# Designing a nanobody against a Runella PqqD family protein

The target is a PqqD family protein from Runella, possibly a single domain of it: MDISPTQKFKLSSNQVSSSLDNETIILNHDAGVYYGLDEVGTLVWEQLQQNPATVEELTKVIVEEFDIDESTCENDIKALLKELMDEKLVEPVY

The starting binder is a 126-residue nanobody (VHH): QVQLVESGGGLVQAGGSLRLSCAASGRTDSIYSMGWFRQAQGKEREFVATIAWNRRLRYYTNSVKGRFTISRDDATNTVYLQMNSLKPEDTAIYYCAASESEDTDGITDDTEYDYWGQGTQVTVSS

The site combines a strand region of the target (Val33 to Leu37), the adjoining Asp38 and Val40, and a helical face from Asp76 to Glu87. The binder meets it mainly through CDR2 and the neighboring framework. Numbering is sequential along each chain, not an antibody scheme. All structures and outcomes here are computed predictions, not measurements. Each trial modifies the current lead, initially the starting binder.

## CDR2 between strand and helix

In trial 1, phenylalanine in place of the binder's Leu57 is predicted to weaken binding sharply. This CDR2 leucine nestles among the target's Tyr35, Leu37, Glu83 and Leu84, whereas the variant has no reliable docked arrangement. The rigid ring probably fits that space poorly, and leucine stays.

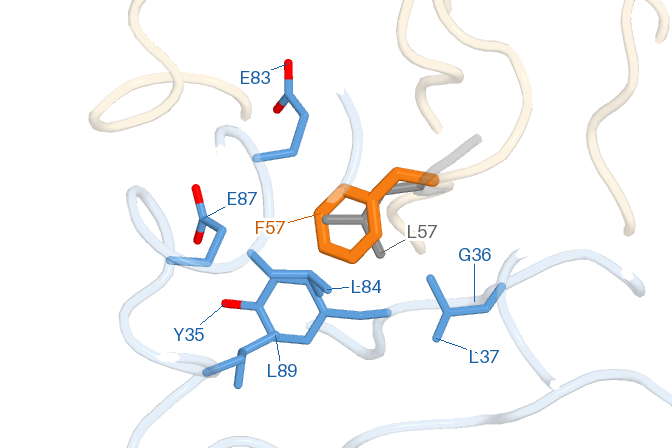
Phenylalanine in place of Leu57 near target Tyr35, Leu37 and Leu84, with the old side chain gray, the new one orange and target residues blue. The close-ups each come from a single predicted structure, whose polar contacts are dashed; the text follows the consensus of the predictions, so the two can differ.

Trial 2 makes three CDR2 substitutions: leucine in place of Ala52, lysine in place of Trp53 and methionine in place of Arg58. From what the model says, they likely enhance binding, and all are carried forward. Leu52 rests against the target's Glu83, which alanine only grazed. Met58 keeps the backbone hydrogen bond to target Gly36 and adds nonpolar contact with Leu37. Neither residue at 53 touches the target consistently. Better packing is plausible, but no single substitution can take the credit.

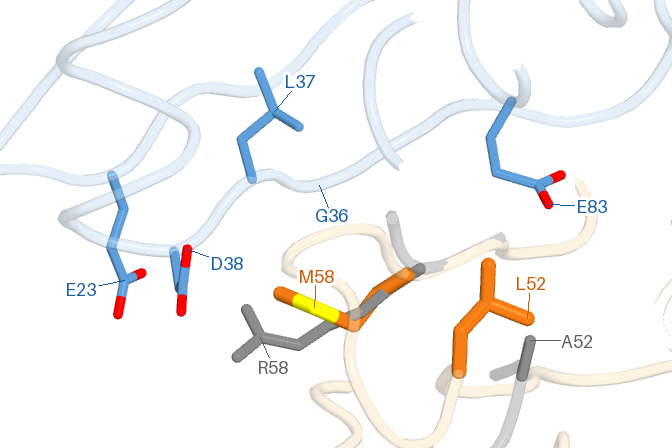
Methionine in place of Arg58 and leucine in place of Ala52, with target Gly36, Leu37 and Glu83.

In trial 3, the form with isoleucine in place of CDR2's Arg55 is expected to grip the target about as tightly as the current lead. Arginine has no stable contact, while isoleucine reaches the target's Ala79, Leu80 and Glu83. However, the binder's Arg56 loses its backbone hydrogen bond to target Asp38, perhaps offsetting the gain. The substitution is dropped.

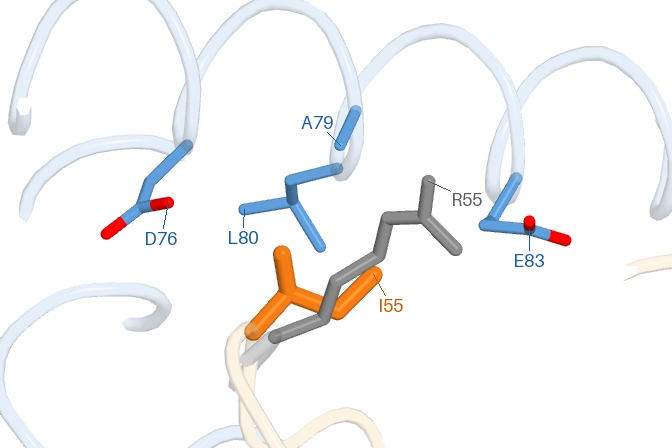
Isoleucine in place of Arg55, with target Ala79, Leu80 and Glu83.

In trial 4, glycine in place of Arg55 strengthens predicted binding and joins the current lead. Glycine merely brushes the target's Asp38, and the binder's Val64 regains a backbone hydrogen bond to target Tyr34. Direct contacts explain little; glycine may let the loop turn more comfortably.

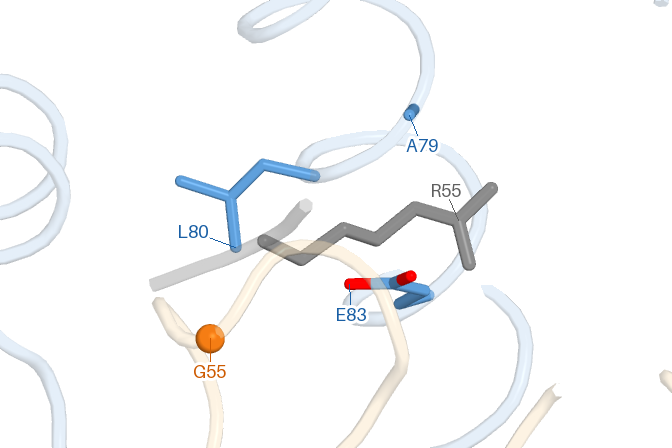
Glycine in place of Arg55, with target Ala79, Leu80 and Glu83.

## The surface at target Tyr35 and Glu87

Trial 5 puts phenylalanine in place of Tyr59, at the end of CDR2. The model suggests little effect on binding, so tyrosine stays. Both rings lie against the target's Tyr35 and Glu87, but only tyrosine hydrogen-bonds to Glu87. That bond appears dispensable.

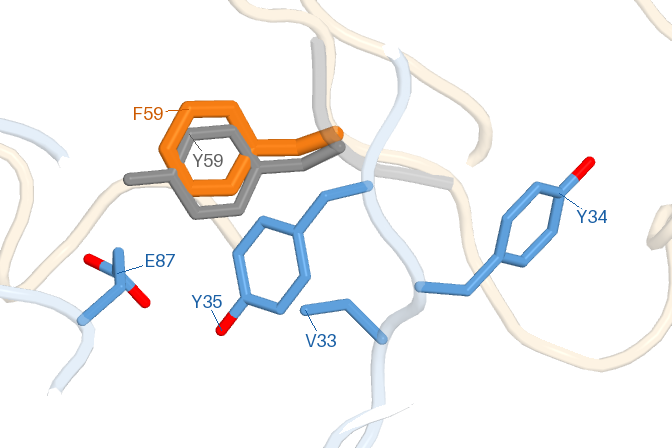
Phenylalanine in place of Tyr59, with target Tyr35 and Glu87.

In trial 6, the binder with asparagine in place of Tyr59 is predicted to hold the target far less tightly and is discarded. Asparagine still touches the target's Tyr35 but loses both packing and hydrogen bond at Glu87. Since phenylalanine manages without the bond, the missing nonpolar bulk is the likelier cause.

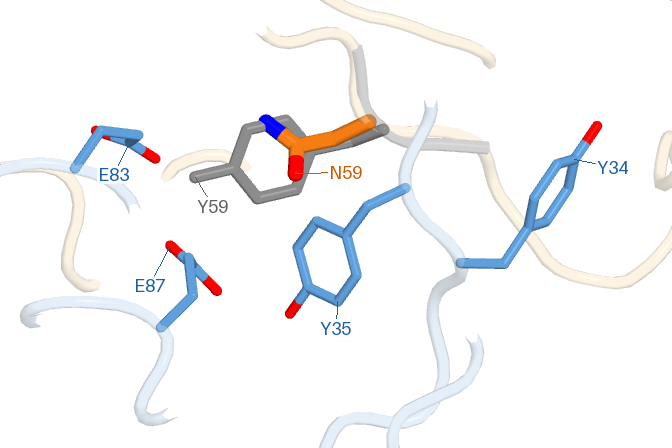
Asparagine in place of Tyr59, with target Tyr35 and Glu87.

## The target helix and the binder's loops

In trial 7, threonine in place of CDR2's Asn54 improves computed binding and enters the current lead. Asparagine only skims the helix. Threonine sits against the target's Ala79 and Glu83 and hydrogen-bonds to Glu83 through both side chain and backbone. The binder's Lys53 adds another backbone bond to that glutamate, though its Tyr32 loses a bond there. A compact hydroxyl-bearing residue seems to help the loop cradle the carboxylate.

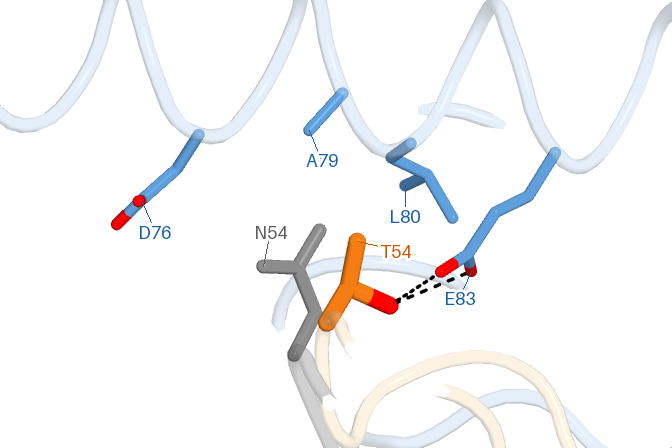
Threonine in place of Asn54, with target Ala79, Leu80 and Glu83.

Trial 8 tries leucine in place of Glu100 in CDR3, which according to the model likely has no real effect on binding. Neither side chain makes lasting contact with the target, and the current lead stands.

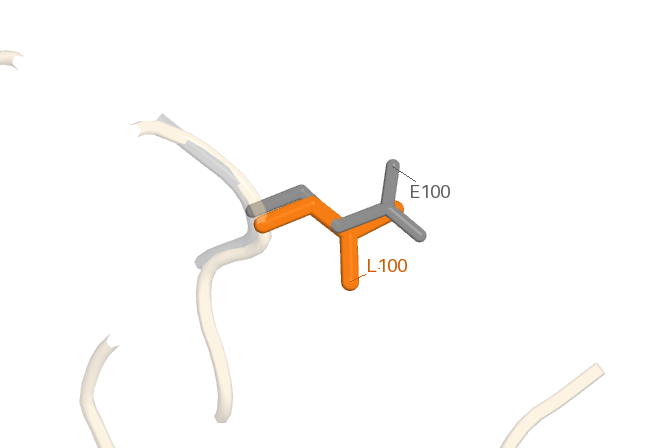
Leucine in place of Glu100, with no target residue near enough to draw.

In trial 9, the form with proline in place of Leu57 is expected to grip far more weakly and is set aside. No dependable complex emerges. Proline gives up leucine's reach toward the target's Tyr35, Leu37 and Leu84 and constrains the backbone. Together with phenylalanine, this suggests that shape matters here as well as hydrophobicity.

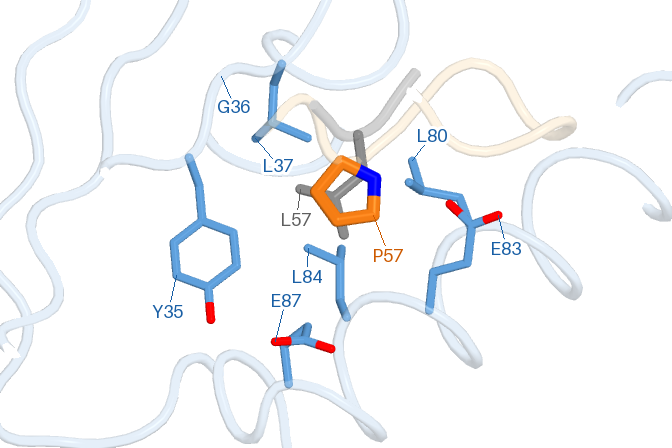
Proline in place of Leu57, overlaid on the earlier design's pose, with target Tyr35, Leu37 and Leu84.

Trial 10 combines tryptophan in place of Thr54, isoleucine in place of Tyr59 and histidine in place of CDR3's Thr104. Together they weaken predicted binding and are not kept. Trp54 leans on the target's Asp76 and Ala79, and the bonds from binder positions 53 and 54 to Glu83 disappear. Ile59 retains packing but not the hydrogen bond to target Glu87, while position 104 switches its bond from Glu87 to Glu83. Tryptophan is a reasonable suspect, though not tested alone.

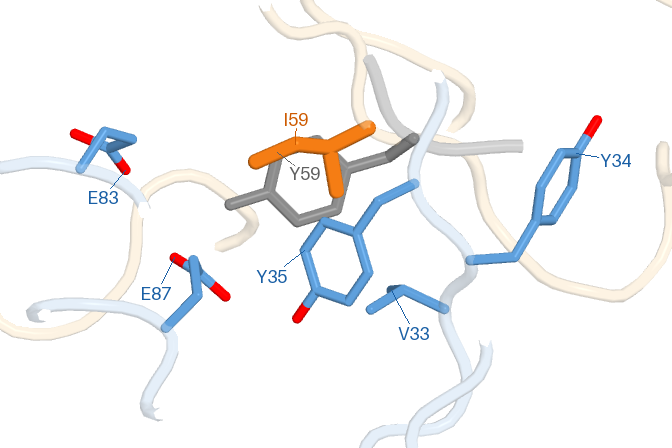
Isoleucine in place of Tyr59, with target Val33, Tyr35 and Glu87.

## Around target Asp38, Asp76 and Glu83

Trial 11 introduces tryptophan in place of CDR1's Tyr32, plus valine in place of Leu52 and tyrosine in place of Arg56 in CDR2. The model indicates greatly diminished binding, so the current lead is unchanged. Position 32 remains peripheral, and Val52 still touches the target's Glu83. Tyr56 trades salt bridges with target Asp38 and Asp76 for packing and a hydrogen bond at Asp76. The binder's Lys53 and Thr54 also lose their backbone bonds to Glu83, so the cost may be spread across the loop.

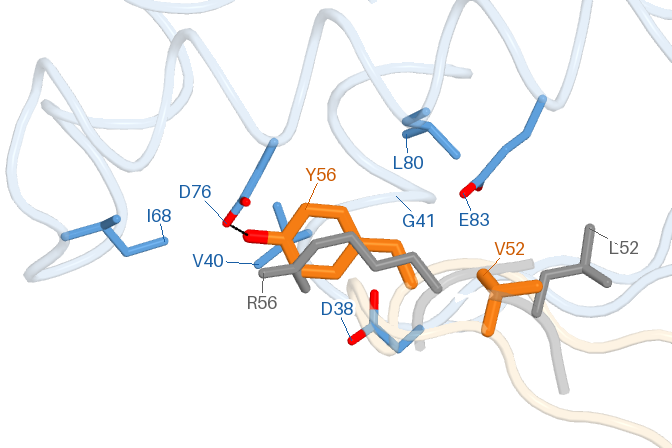
Tyrosine in place of Arg56 and valine in place of Leu52, with target Asp38, Asp76 and Glu83.

In trial 12, the binder with histidine in place of Arg56, methionine in place of Tyr59 and leucine in place of Glu100 is predicted to grip more tightly, and becomes the current lead. His56 replaces the salt bridges with hydrogen bonds to the target's Asp38 and Asp76, still touching Val40 and Leu80. Met59 covers target Tyr35 and Glu87 without tyrosine's hydrogen bond. Leu100 remains out of contact and did little alone, which points toward the CDR2 pair, although the contacts do not explain the gain.

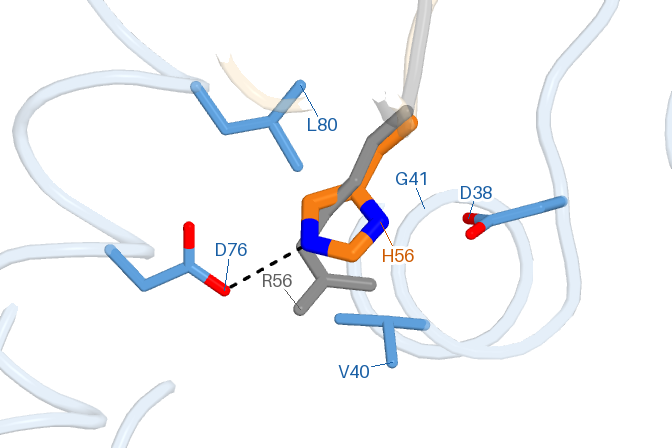
Histidine in place of Arg56, with target Asp38, Val40, Asp76 and Leu80.

In trial 13, valine in place of Leu52, alanine in place of Met59 and leucine in place of CDR3's Ile107 reduce computed binding and are dropped. Val52 keeps contact with the target's Glu83. Leu107 gains packing and a backbone bond at target Glu87, but Ala59 no longer reaches that residue and the binder's Thr104 loses its bond to it. This echoes the short asparagine at 59, without isolating the cause.

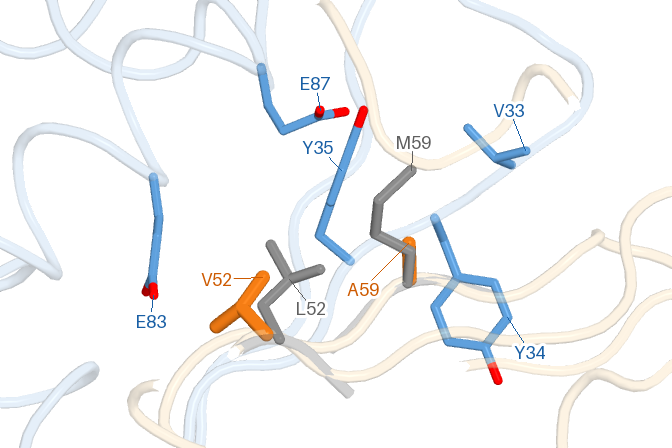
Alanine in place of Met59 and valine in place of Leu52, with target Tyr35, Glu83 and Glu87.

Trial 14 restores earlier residues: asparagine in place of Thr54, arginine in place of His56 and tyrosine in place of Met59. By the model's account, binding likely falls steeply, and the current lead stays. Arg56 recovers its salt bridges, and Tyr59 its bond to the target's Glu87. Asn54 keeps a side-chain bond to target Glu83 but loses its helix packing, and the backbone bonds from positions 53 and 54 vanish. The recovered interactions apparently cannot compensate.

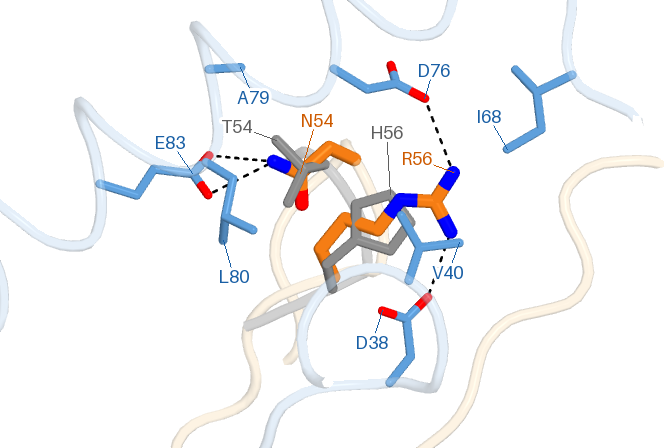
Arginine in place of His56 and asparagine in place of Thr54, with target Asp38, Asp76 and Glu83.

In trial 15, the form with asparagine in place of both Leu52 and Thr54 and lysine in place of Gly55 is expected to hold on much less tightly, and is not kept. Asn52 still meets the target's Glu83, and Lys55, like glycine, only grazes Asp38. Asn54 makes just glancing helix contact, and the bonds from 53 and 54 to Glu83 go, as does binder His56's bond to target Asp76. The loop probably sits less well overall.

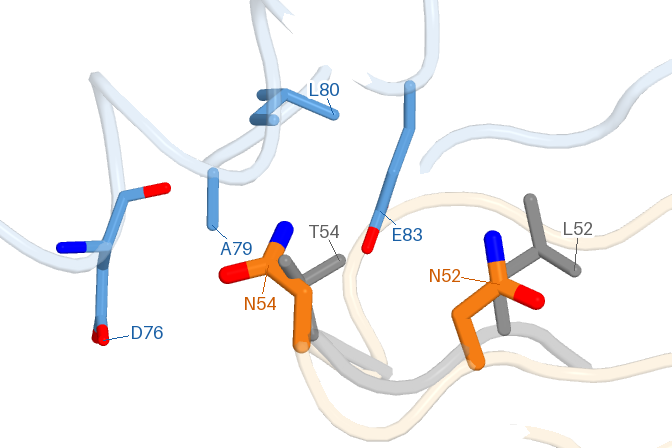
Asparagine in place of Thr54 and of Leu52, with target Ala79, Leu80 and Glu83.

## CDR2 side chains along the site

In trial 16, asparagine in place of His56 leaves predicted binding essentially unchanged, and histidine is retained. Asparagine preserves the hydrogen bonds to the target's Asp38 and contact with Leu80, while giving up Val40 and Asp76. Those two contacts seem optional here.

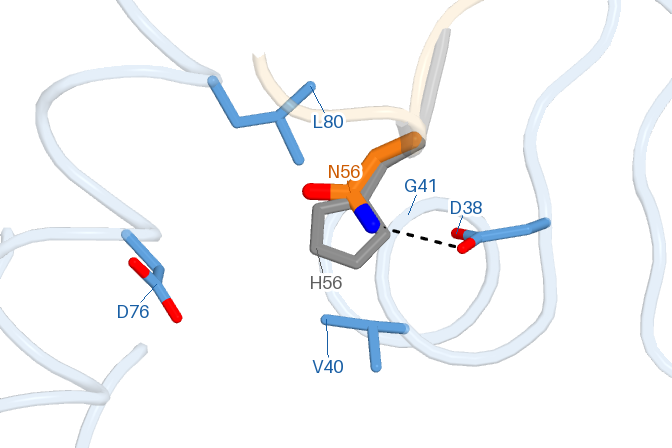
Asparagine in place of His56, with target Asp38, Val40, Asp76 and Leu80.

Trial 17 puts methionine in place of Thr54, which the model says likely diminishes binding, so threonine stays. Methionine lies along the target's Asp76, Ala79 and Glu83 but loses Leu80 and both hydrogen bonds to Glu83. Packing alone appears insufficient.

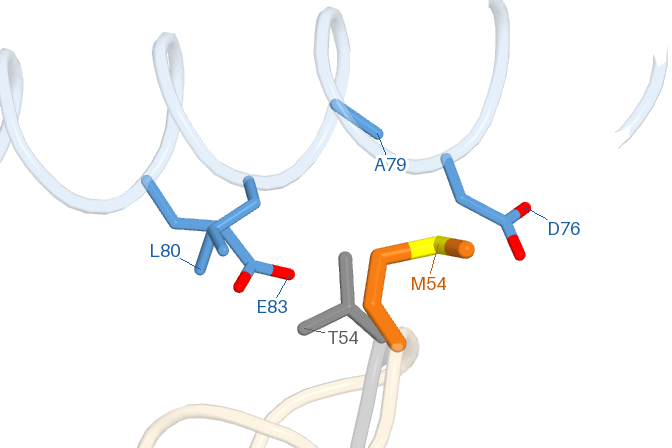
Methionine in place of Thr54, with target Asp76, Ala79 and Glu83.

In trial 18, the binder with lysine in place of Met58 is predicted to grip about as firmly, and the current lead stands. Packing against the target's Gly36 and Leu37 disappears, but the backbone bond to Gly36 survives. This position seems to work mainly through its backbone.

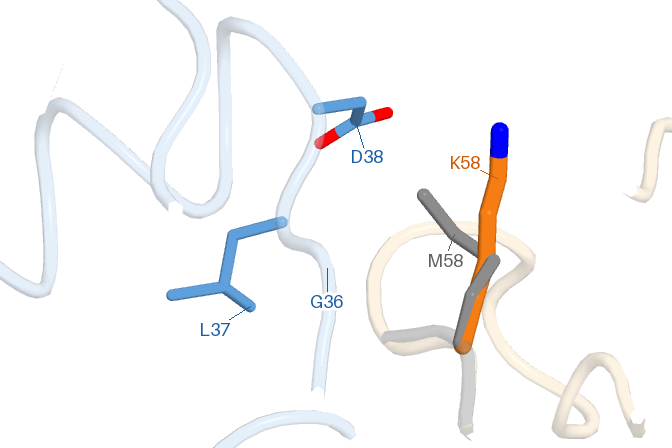
Lysine in place of Met58, with target Gly36 and Leu37.

In trial 19, lysine in place of Thr54 weakens modelled binding and is dropped. It forms a salt bridge with the target's Asp76 but abandons Ala79, Leu80 and Glu83. Complementary charge apparently cannot replace threonine's close fit.

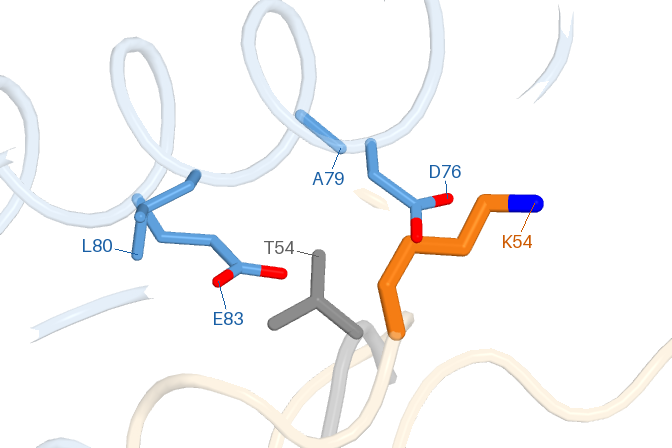
Lysine in place of Thr54, with target Asp76, Ala79 and Glu83.

## The whole interface

The best design comes from trial 12 and is predicted to bind far better than the starting nanobody, with a confidently modelled interface: QVQLVESGGGLVQAGGSLRLSCAASGRTDSIYSMGWFRQAQGKEREFVATILKTGHLMMYTNSVKGRFTISRDDATNTVYLQMNSLKPEDTAIYYCAASLSEDTDGITDDTEYDYWGQGTQVTVSS

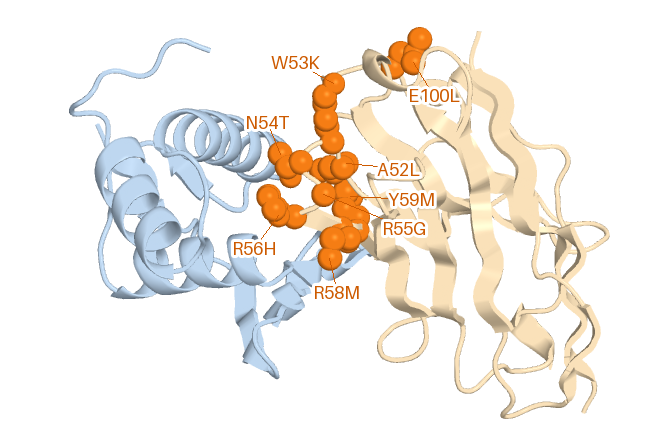
The final complex, with the target pale blue, the binder pale orange and side chains differing from the start as orange spheres.

The predictions favor a binder whose backbone pairs with the target's Tyr34, Gly36 and Asp38, through positions 60, 58 and 56, while CDR2 fits closely against the helix. They favor leucine at 57, between the target's Tyr35, Leu37 and Leu84, and threonine at 54, which joins the backbone of binder Lys53 in holding target Glu83. Glycine suits 55. Position 59 prefers a sizeable, largely nonpolar side chain spanning target Tyr35 and Glu87. At 56, histidine or asparagine can serve as a hydrogen-bonding partner for target Asp38, and 58 accepts methionine or lysine.

The predictions argue against phenylalanine or proline at 57, short side chains at 59, and long ones at 54 that give up the bonds to target Glu83. Although the site is acidic, they favor snug packing and well-placed hydrogen bonds over simply adding positive charge.